Designing a minibinder against an IS4 family transposase

The site on this bacterial IS4 family transposase posed a problem of mixed chemistry. A helical stretch rich in phenylalanine, leucine and alanine lay beside a short strand, with charged and amide side chains among the nonpolar ones. A binder had to cover the greasy surface while accommodating polar groups that would otherwise be satisfied by water.

Target sequence, possibly one domain of the protein: MCDNIRIFNVKLIESEKYRGYIASKKRYFYGVRVQLLTTKTRIPVEFVFLPGSANDVRGLNALPLNLPPGSEIYGDAAYTDYTIEDDLEHTSQISLKVMRKQKSKRPDPPWIQYIKQHTRHYIETVFSSITSDFPKSIHAVTYQGFLLKVQAFIFAFTLQEAFI

Starting binder, a helical design of 88 residues: MSKRERLFRLFRRFLELFKENFSDFGDEFDDEFLDEMADEMLREFEKMFKNISPDGRPRRRELFEKLYNMMEFFSELFMEAIKRKKKQ

Co-folded model of the target and the binder:
């Protein structure tokens, strides 16, 4: 499952590069986006750090997707990129299964639409839960110190979900 | 695969992802060094959680904070080790 979490750091970053927009709250934030790939059971598998201004497709393209052939990646329609989708299928045998927008050039049959919509709702629930476990802001003196703390949170969460 | 082996592989992967996200430092550490660090991380994890409550219930926030503090400590140790190698 693929989505992102936002971690604020106002003291470190007031540049336009790190300003992101939160559409559901109609406001801006300054900080980092963590592009996160999880199993169906909330276990983190891959992540990358992006500036707050980065879009979802840039995050997907930056992920080190060393997944087994036959793997499926689910995400919302914001992860739509036909070039990435085709490259993943042809070179790595990985299926990118994102919601198709209205008037998509690649419409799904009804049973695939049902599966994707059910999976999207589950992803939203899971990432809402993950986001609530993570701090909304982290105090750090340096950008590198900030990222170290974010990585520590990701692995502490992984240890909790996978081994405890 | 045993639980201990799965934990070792998780800590080994933590160190690999650390290198990927901070690529300036990645080439300074060979696999032997990373294996030794992962073993140390595994031993500290086992020591820290030897006394986890048998009921396994709902101190999840307290447990998460302990896990975070451990992971932050390892991250700082690894960064310090990188800095020392760069000066040599």
């Amino acid at each position: 499952m693929c989505d992102n979490i936002r971690i604020f750091n106002v003291k470190l970053i007031e540049s336009e590069k790190y300003r992101g927009y939160i559409a559901s709250k109609k406001r801006y934030f300054y900080g980092v986006r963590v592009q996160l790939l999880t199993t169906k059971t909330r276990i983190p598998v891959e992540f990358v750090f992006l500036p707050g201004s980065a879009n979802d497709v840039r995050g997907l393209n930056a992920l080190p997707l060393n997944l087994p052939p036959g793997s499926e990646i689910y995400g919302d329609a914001a992860y739509t990129d036909y070039t990435i989708e085709d490259d993943l299928e042809h070179t790595s045998q990985i299926s990118l299964k994102v919601m198709r927008k209205q008037k998509s050039k690649r419409p799904d049959p009804p049973w695939i639409q049902y599966i994707k919509q059910h999976t999207r709702h589950y992803i939203e629930t899971v990432f809402s839960s993950i986001t609530s476990d993570f701090p909304k802001s982290i105090h750090a003196v340096t950008y590198q110190g900030f990222l170290l703390k974010v990585q520590a949170f990701i692995f502490a969460f992984t240890l909790q979900e996978a081994f405890i | 695969m045993s639980k201990r082996e799965r934990l070792f592989r998780l800590f080994r992967r933590f160190l690999e992802l650390f290198k990927e996200n901070f690529s300036d430092f990645g080439d300074e550490f060979d696999d032997e060094f990373l294996d030794e660090m992962a073993d140390e991380m595994l031993r500290e994890f086992e020591k820290m959680f030897k006394n986890i409550s048998p009921d396994g219930r709902p101190r999840r926030r307290e447990l998460f904070e302990k896990l975070y503090n451990m992971m932050e400590f390892f991250s700082e140790l690894f960064m310090e080790a990188i800095k020392r190698k760069k000066k040599q």

All structures and binding outcomes described here were predicted by computer, and none was measured. In the starting model, binder helices 1 and 3 made most of the interface, with smaller contributions from helix 2 and a loop. Each mutant was made from the best design so far, called the current lead, and compared with it.

1. F64→H changed a helix 3 residue that lay against target F153, A156, F157 and Q160. After this change, predicted affinity was on a par with the current lead, which stayed in place. Histidine still touched target F153, A156 and F157 but not Q160, which gained a backbone hydrogen bond with binder R60. The smaller, more polar ring apparently covered enough of the same surface.

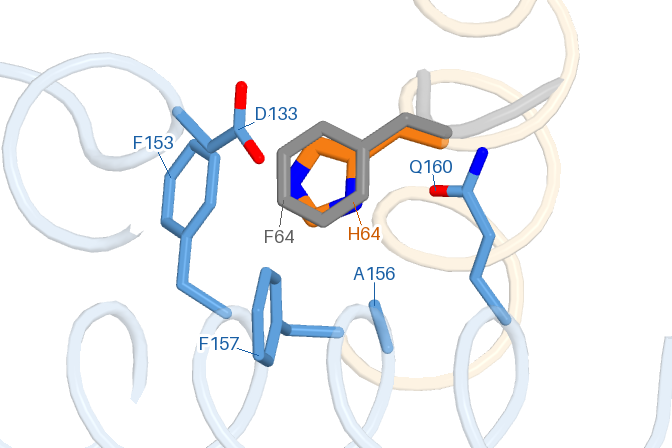
F64→H beside target F153, A156, F157 and Q160, with the old side chain in gray, the new one in orange and target residues in blue. These views use one predicted model apiece and draw its polar contacts as dashes; only those that persist from model to model count as bonds in the text.

2. F64→M replaced the same ring, in contact with target F153, A156, F157 and Q160, with a flexible thioether. The binder carrying it outperformed the current lead in predicted binding, and the change was carried forward. Methionine kept those neighbors and added a backbone hydrogen bond with target Q160, while binder F49 reached target I164 and binder L63 reached target Q160. A pliable nonpolar chain may have let this region settle more closely.

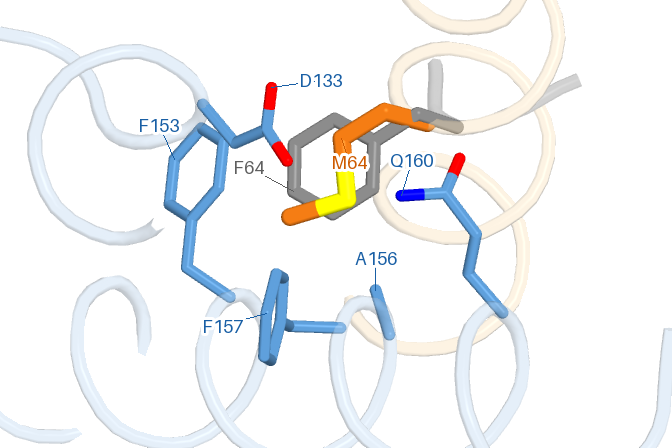
F64→M with target F153, A156, F157 and Q160.

3. R13→F changed a helix 1 arginine that formed a salt bridge with target E46. The mutant was predicted to bind less avidly than the current lead and was dropped. Phenylalanine found no lasting partner. Binder S75 gained contact with target L148, but binder L10 and F14 lost target T158 and Q151, respectively. The cost probably came from giving up a charge pair with no local replacement and loosening the adjacent packing.

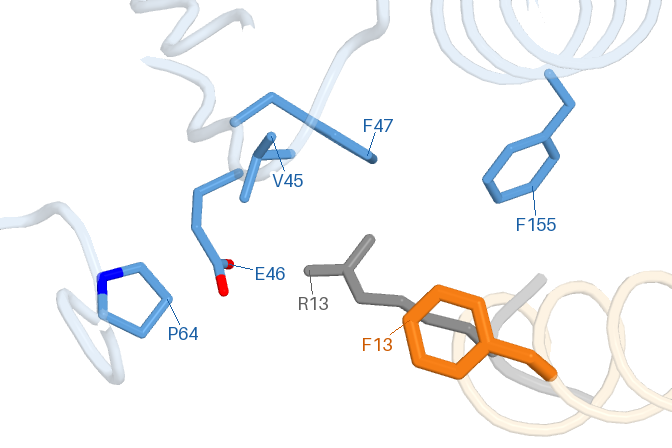
R13→F with target V45, E46, F47 and F155.

4. L7→W enlarged a helix 1 leucine that rested on target F163. In modelled binding, the advantage went to the current lead. Tryptophan still touched target F163, but binder K3 no longer did. The bulky indole reached nothing new and may have disturbed the fit at this end of the helix.

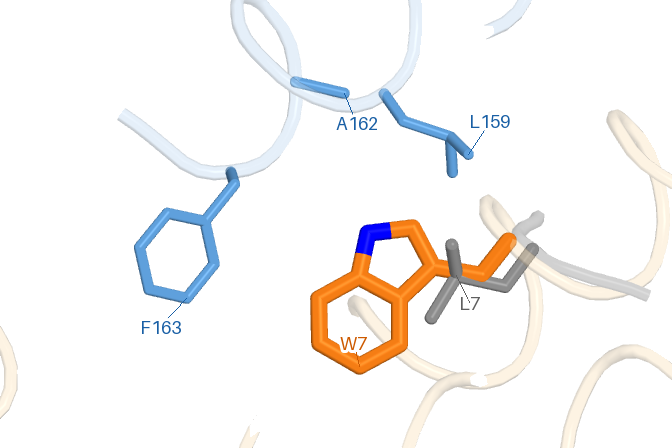
L7→W with target L159, A162 and F163.

5. F45→E put an acid in helix 2, where phenylalanine had touched target L159 and I164. The change brought a predicted loss in affinity relative to the current lead. Glutamate made no stable contact with the target, and binder L63 parted from target Q160. A carboxylate prefers water to aliphatic neighbors, so lost hydrophobic contact was the likely cause.

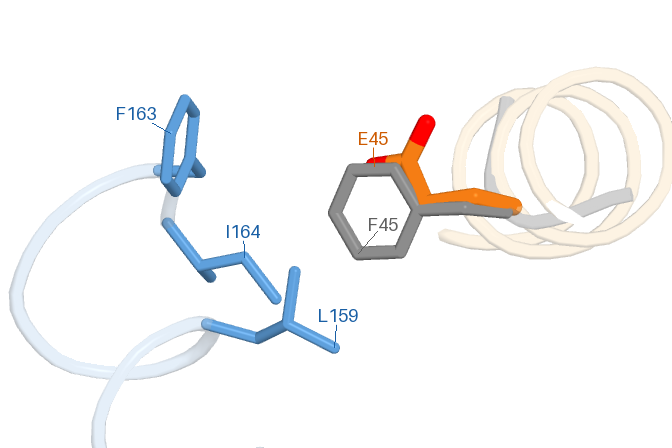
F45→E with target L159, F163 and I164.

6. L17→F changed a helix 1 leucine that sat against target F47 and F155. This binder roughly matched the current lead in computed binding and was not adopted. The new ring met the same target residues, while binder L63 lost contact with target Q160. Extra nonpolar bulk seemed to be tolerated here without adding anything useful.

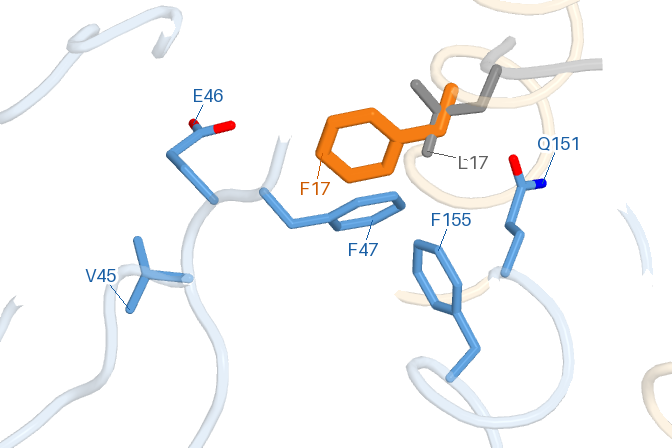
L17→F with target E46, F47, Q151 and F155.

7. L67→K introduced a charge into helix 3, at a leucine that contacted target A156, L159, Q160 and I164. The mutant was expected to bind far less avidly than the current lead. Lysine lay against target F153, A156, F157 and Q160 and hydrogen-bonded to the last of these. The whole binder shifted, and its L10 and L17 both left target F155. Burying an ammonium group is costly, which probably forced the poorer arrangement.

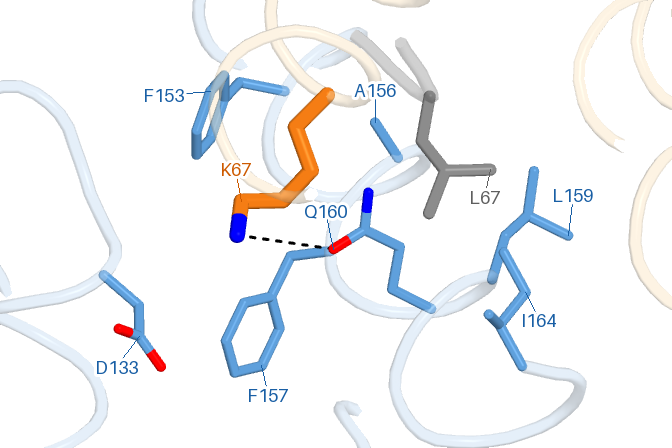
L67→K with target F153, A156, F157, L159, Q160 and I164.

8. M71→F changed a helix 3 methionine that covered target A152, F155, A156 and L159. Against the current lead, the predicted advantage went to the mutant, which became the lead with both M64 and F71. Phenylalanine kept the same partners. Binder L7 gained target L159, while binder L10 lost target T158 and binder F14 lost a backbone hydrogen bond with target Q151. The small target alanines plausibly left room that a broad, rigid ring filled better.

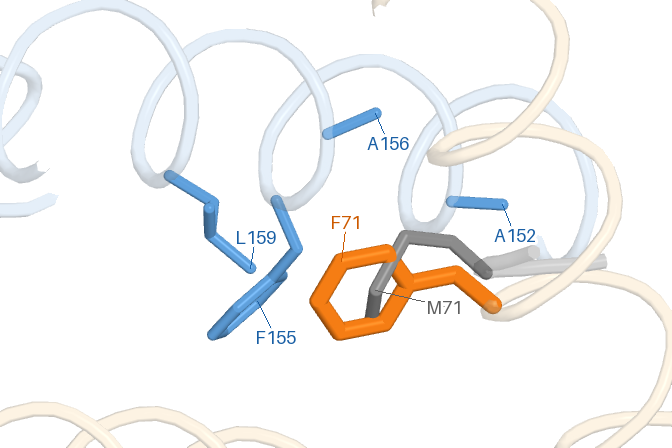
M71→F with target A152, F155, A156 and L159.

9. S75→L enlarged a helix 3 serine that only grazed target L148. Afterward, computed affinity was about level with the current lead, so serine was retained. Leucine made fuller contact with target L148. Elsewhere, contacts formed with target T158 and I164, and binder L7 lost target L159. The added packing may have been too peripheral to matter.

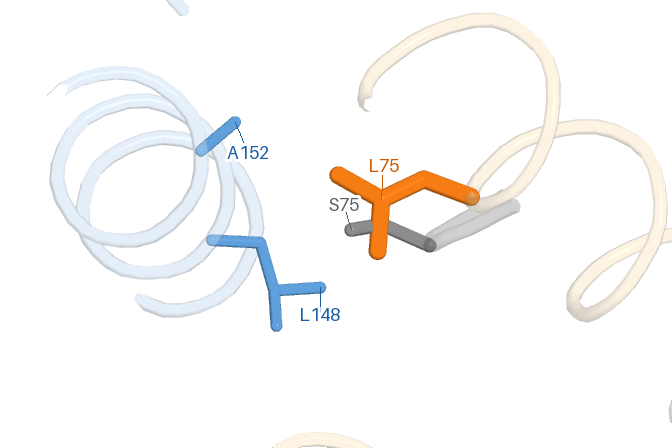
S75→L with target L148 and A152.

10. L7→I and L67→M were made together. The helix 1 leucine had touched target L159 and F163, and the helix 3 leucine target A156, L159 and Q160. The binder carrying both performed much like the current lead in predicted binding, and neither change was kept. Each new side chain retained its predecessor's partners. Contacts with target T158 and I164 appeared, while binder M64 lost its backbone hydrogen bond with target Q160. Both changes looked conservative, although opposing effects could have cancelled.

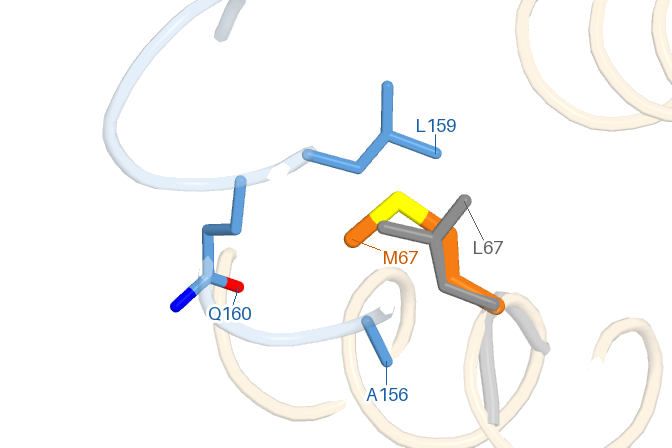
L67→M with target A156, L159 and Q160.

11. L7→V shortened the side chain lying on target L159 and F163. The mutant was predicted to bind about as well as the current lead, which was retained. Valine reached both residues, and other parts of the binder picked up target Q144, T158 and I164. A smaller aliphatic group appeared sufficient here.

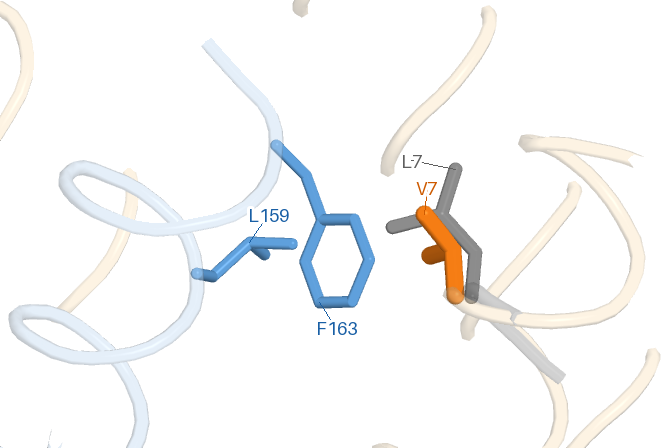
L7→V with target L159 and F163.

12. L7→F placed a ring where leucine met target L159 and F163. The computed comparison favored the current lead by a wide margin. Phenylalanine kept both partners, and binder F14 regained its backbone hydrogen bond with target Q151, so the contacts did not explain the loss. Together with the tryptophan mutant, the result suggested that aromatic shapes fitted this position poorly.

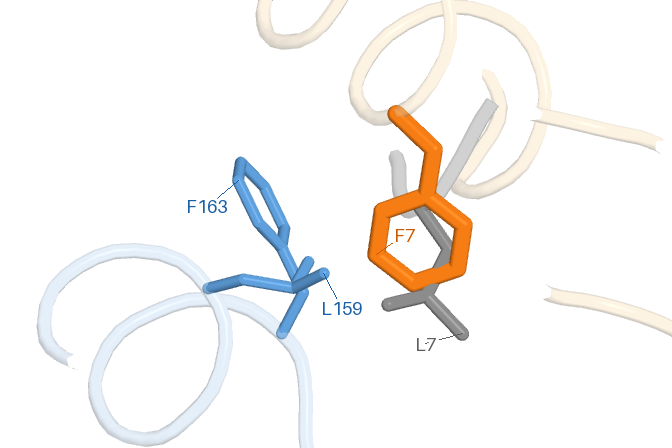
L7→F with target L159 and F163.

13. F14→A and L17→R changed neighboring turns of helix 1. The phenylalanine had touched target Q151 and F155, and the leucine target F47 and F155. The pair gave a predicted gain in affinity over the current lead, and both were carried forward. Alanine still touched target F155, while arginine kept leucine's partners and hydrogen-bonded to the backbone of target F47. Binder L10 reached target T158, binder F18 reached target Q151, and binder N21 formed a backbone hydrogen bond with target Q144, although binder R13 lost its salt bridge. Arginine probably suited this boundary because its stem could lie on rings while its tip bonded to the strand. Alanine may have made room, but this mutant could not separate the two effects.

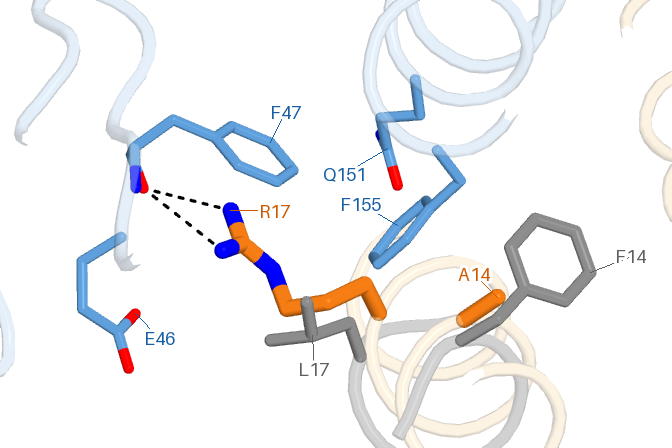
F14→A and L17→R with target E46, F47, Q151 and F155.

14. R17→I replaced the arginine that lay on target F47 and F155 and bonded to the strand backbone. This binder fell far short of the current lead in modelled binding. Isoleucine touched both rings but could not make the hydrogen bond. Binder N21 also lost its links to target Q144 and L148, although the salt bridge from binder R13 to target E46 returned. With alanine at binder position 14, arginine's reach and polar tip thus seemed important.

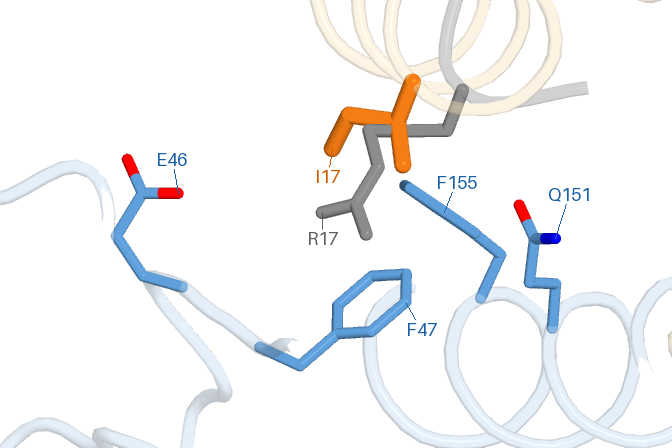
R17→I with target E46, F47, Q151 and F155.

15. F18→L and E20→R were combined in helix 1, where the phenylalanine had touched target L148 and Q151 and the glutamate had no regular target partner. The mutant was expected to bind less avidly than the current lead. Leucine kept only target Q151. The new arginine formed a salt bridge with target E46 and bonded to the backbone of target F47, while binder R17 lost its own bond there. Binder K3 and L10 also lost target F163 and F155, respectively, though contacts with target Q144 and I164 appeared. Reduced packing or competition between the arginines could have been responsible.

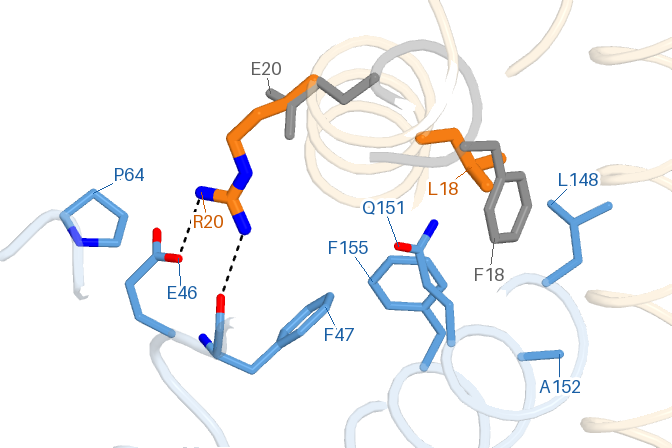
F18→L and E20→R with target E46, F47, L148 and Q151.

16. E20→R was paired with E72→D. The first glutamate had no steady hold on the target, while the second, in helix 3, lay against target K149 and formed a salt bridge with it. In predicted binding, the advantage lay with the current lead. This time the arginine merely brushed target P64. Aspartate kept the salt bridge without the packing, and binder N21 lost its backbone hydrogen bond with target Q144. This mutant alone could not show which change was costly.

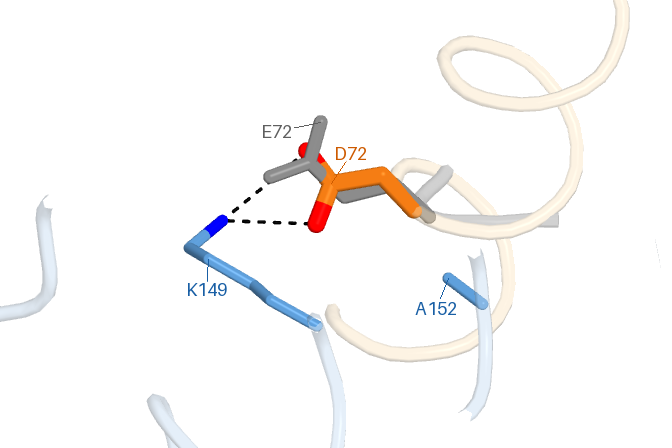
E72→D with target K149 and A152.

17. E72→D alone shortened the acid that lay against and paired with target K149. After this change, computed affinity was near parity with the current lead, which stayed unchanged. Aspartate again kept only the salt bridge, and further bridges joined binder E76 to target K149 and binder R13 to target E46. Either acid seemed adequate, which pointed to E20→R, alone or in combination, as the source of the previous loss.

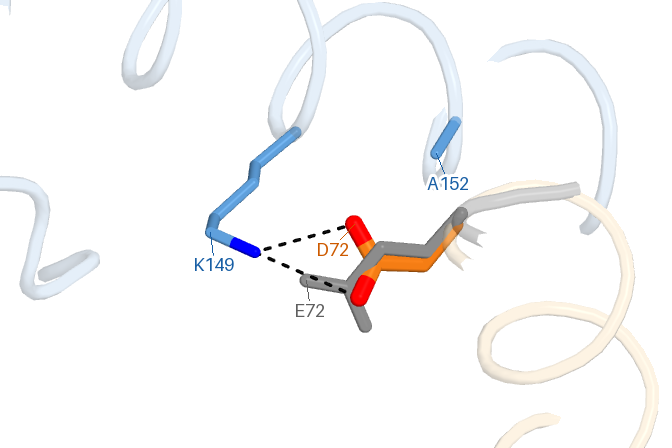
E72→D with target K149 and A152.

The best design overall was mutant 13, which carried F14→A, L17→R, F64→M and M71→F. It was predicted to bind far better than the starting binder, and its interface was modelled with confidence.

Final sequence: MSKRERLFRLFRRALERFKENFSDFGDEFDDEFLDEMADEMLREFEKMFKNISPDGRPRRRELMEKLYNMFEFFSELFMEAIKRKKKQ

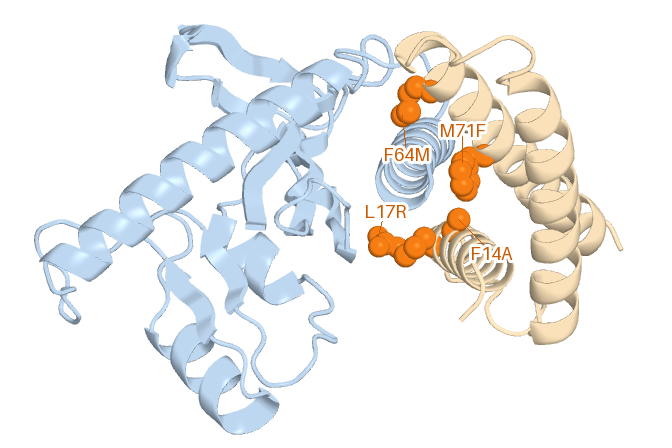
The whole final complex, with the target in pale blue, the binder in pale orange and side chains that differ from the start as orange spheres.

The predictions favored a nonpolar center on binder helix 3. This meant flexible methionine at 64 against target F153 and F157, an uncharged chain such as leucine at 67, and phenylalanine at 71 over target A152 and A156. Around it, they favored a compact aliphatic residue at binder position 7 against target L159 and F163, and retention of binder F45 and probably F18. At the polar margins, they preferred arginine at binder position 17, reaching the backbone of target F47, together with alanine at 14, which was never tested alone. Either acid at binder position 72 served to pair with target K149.

The changes to avoid, by the same predictions, were lysine at binder position 67, glutamate at 45, aromatic rings at 7, phenylalanine at 13, isoleucine in place of R17 and probably arginine at 20. Extra nonpolar bulk at binder positions 17 and 75 brought no predicted benefit. Overall, the modelled site rewarded well-fitted hydrophobic side chains along the target helix, with charges kept to the edges where they had polar partners.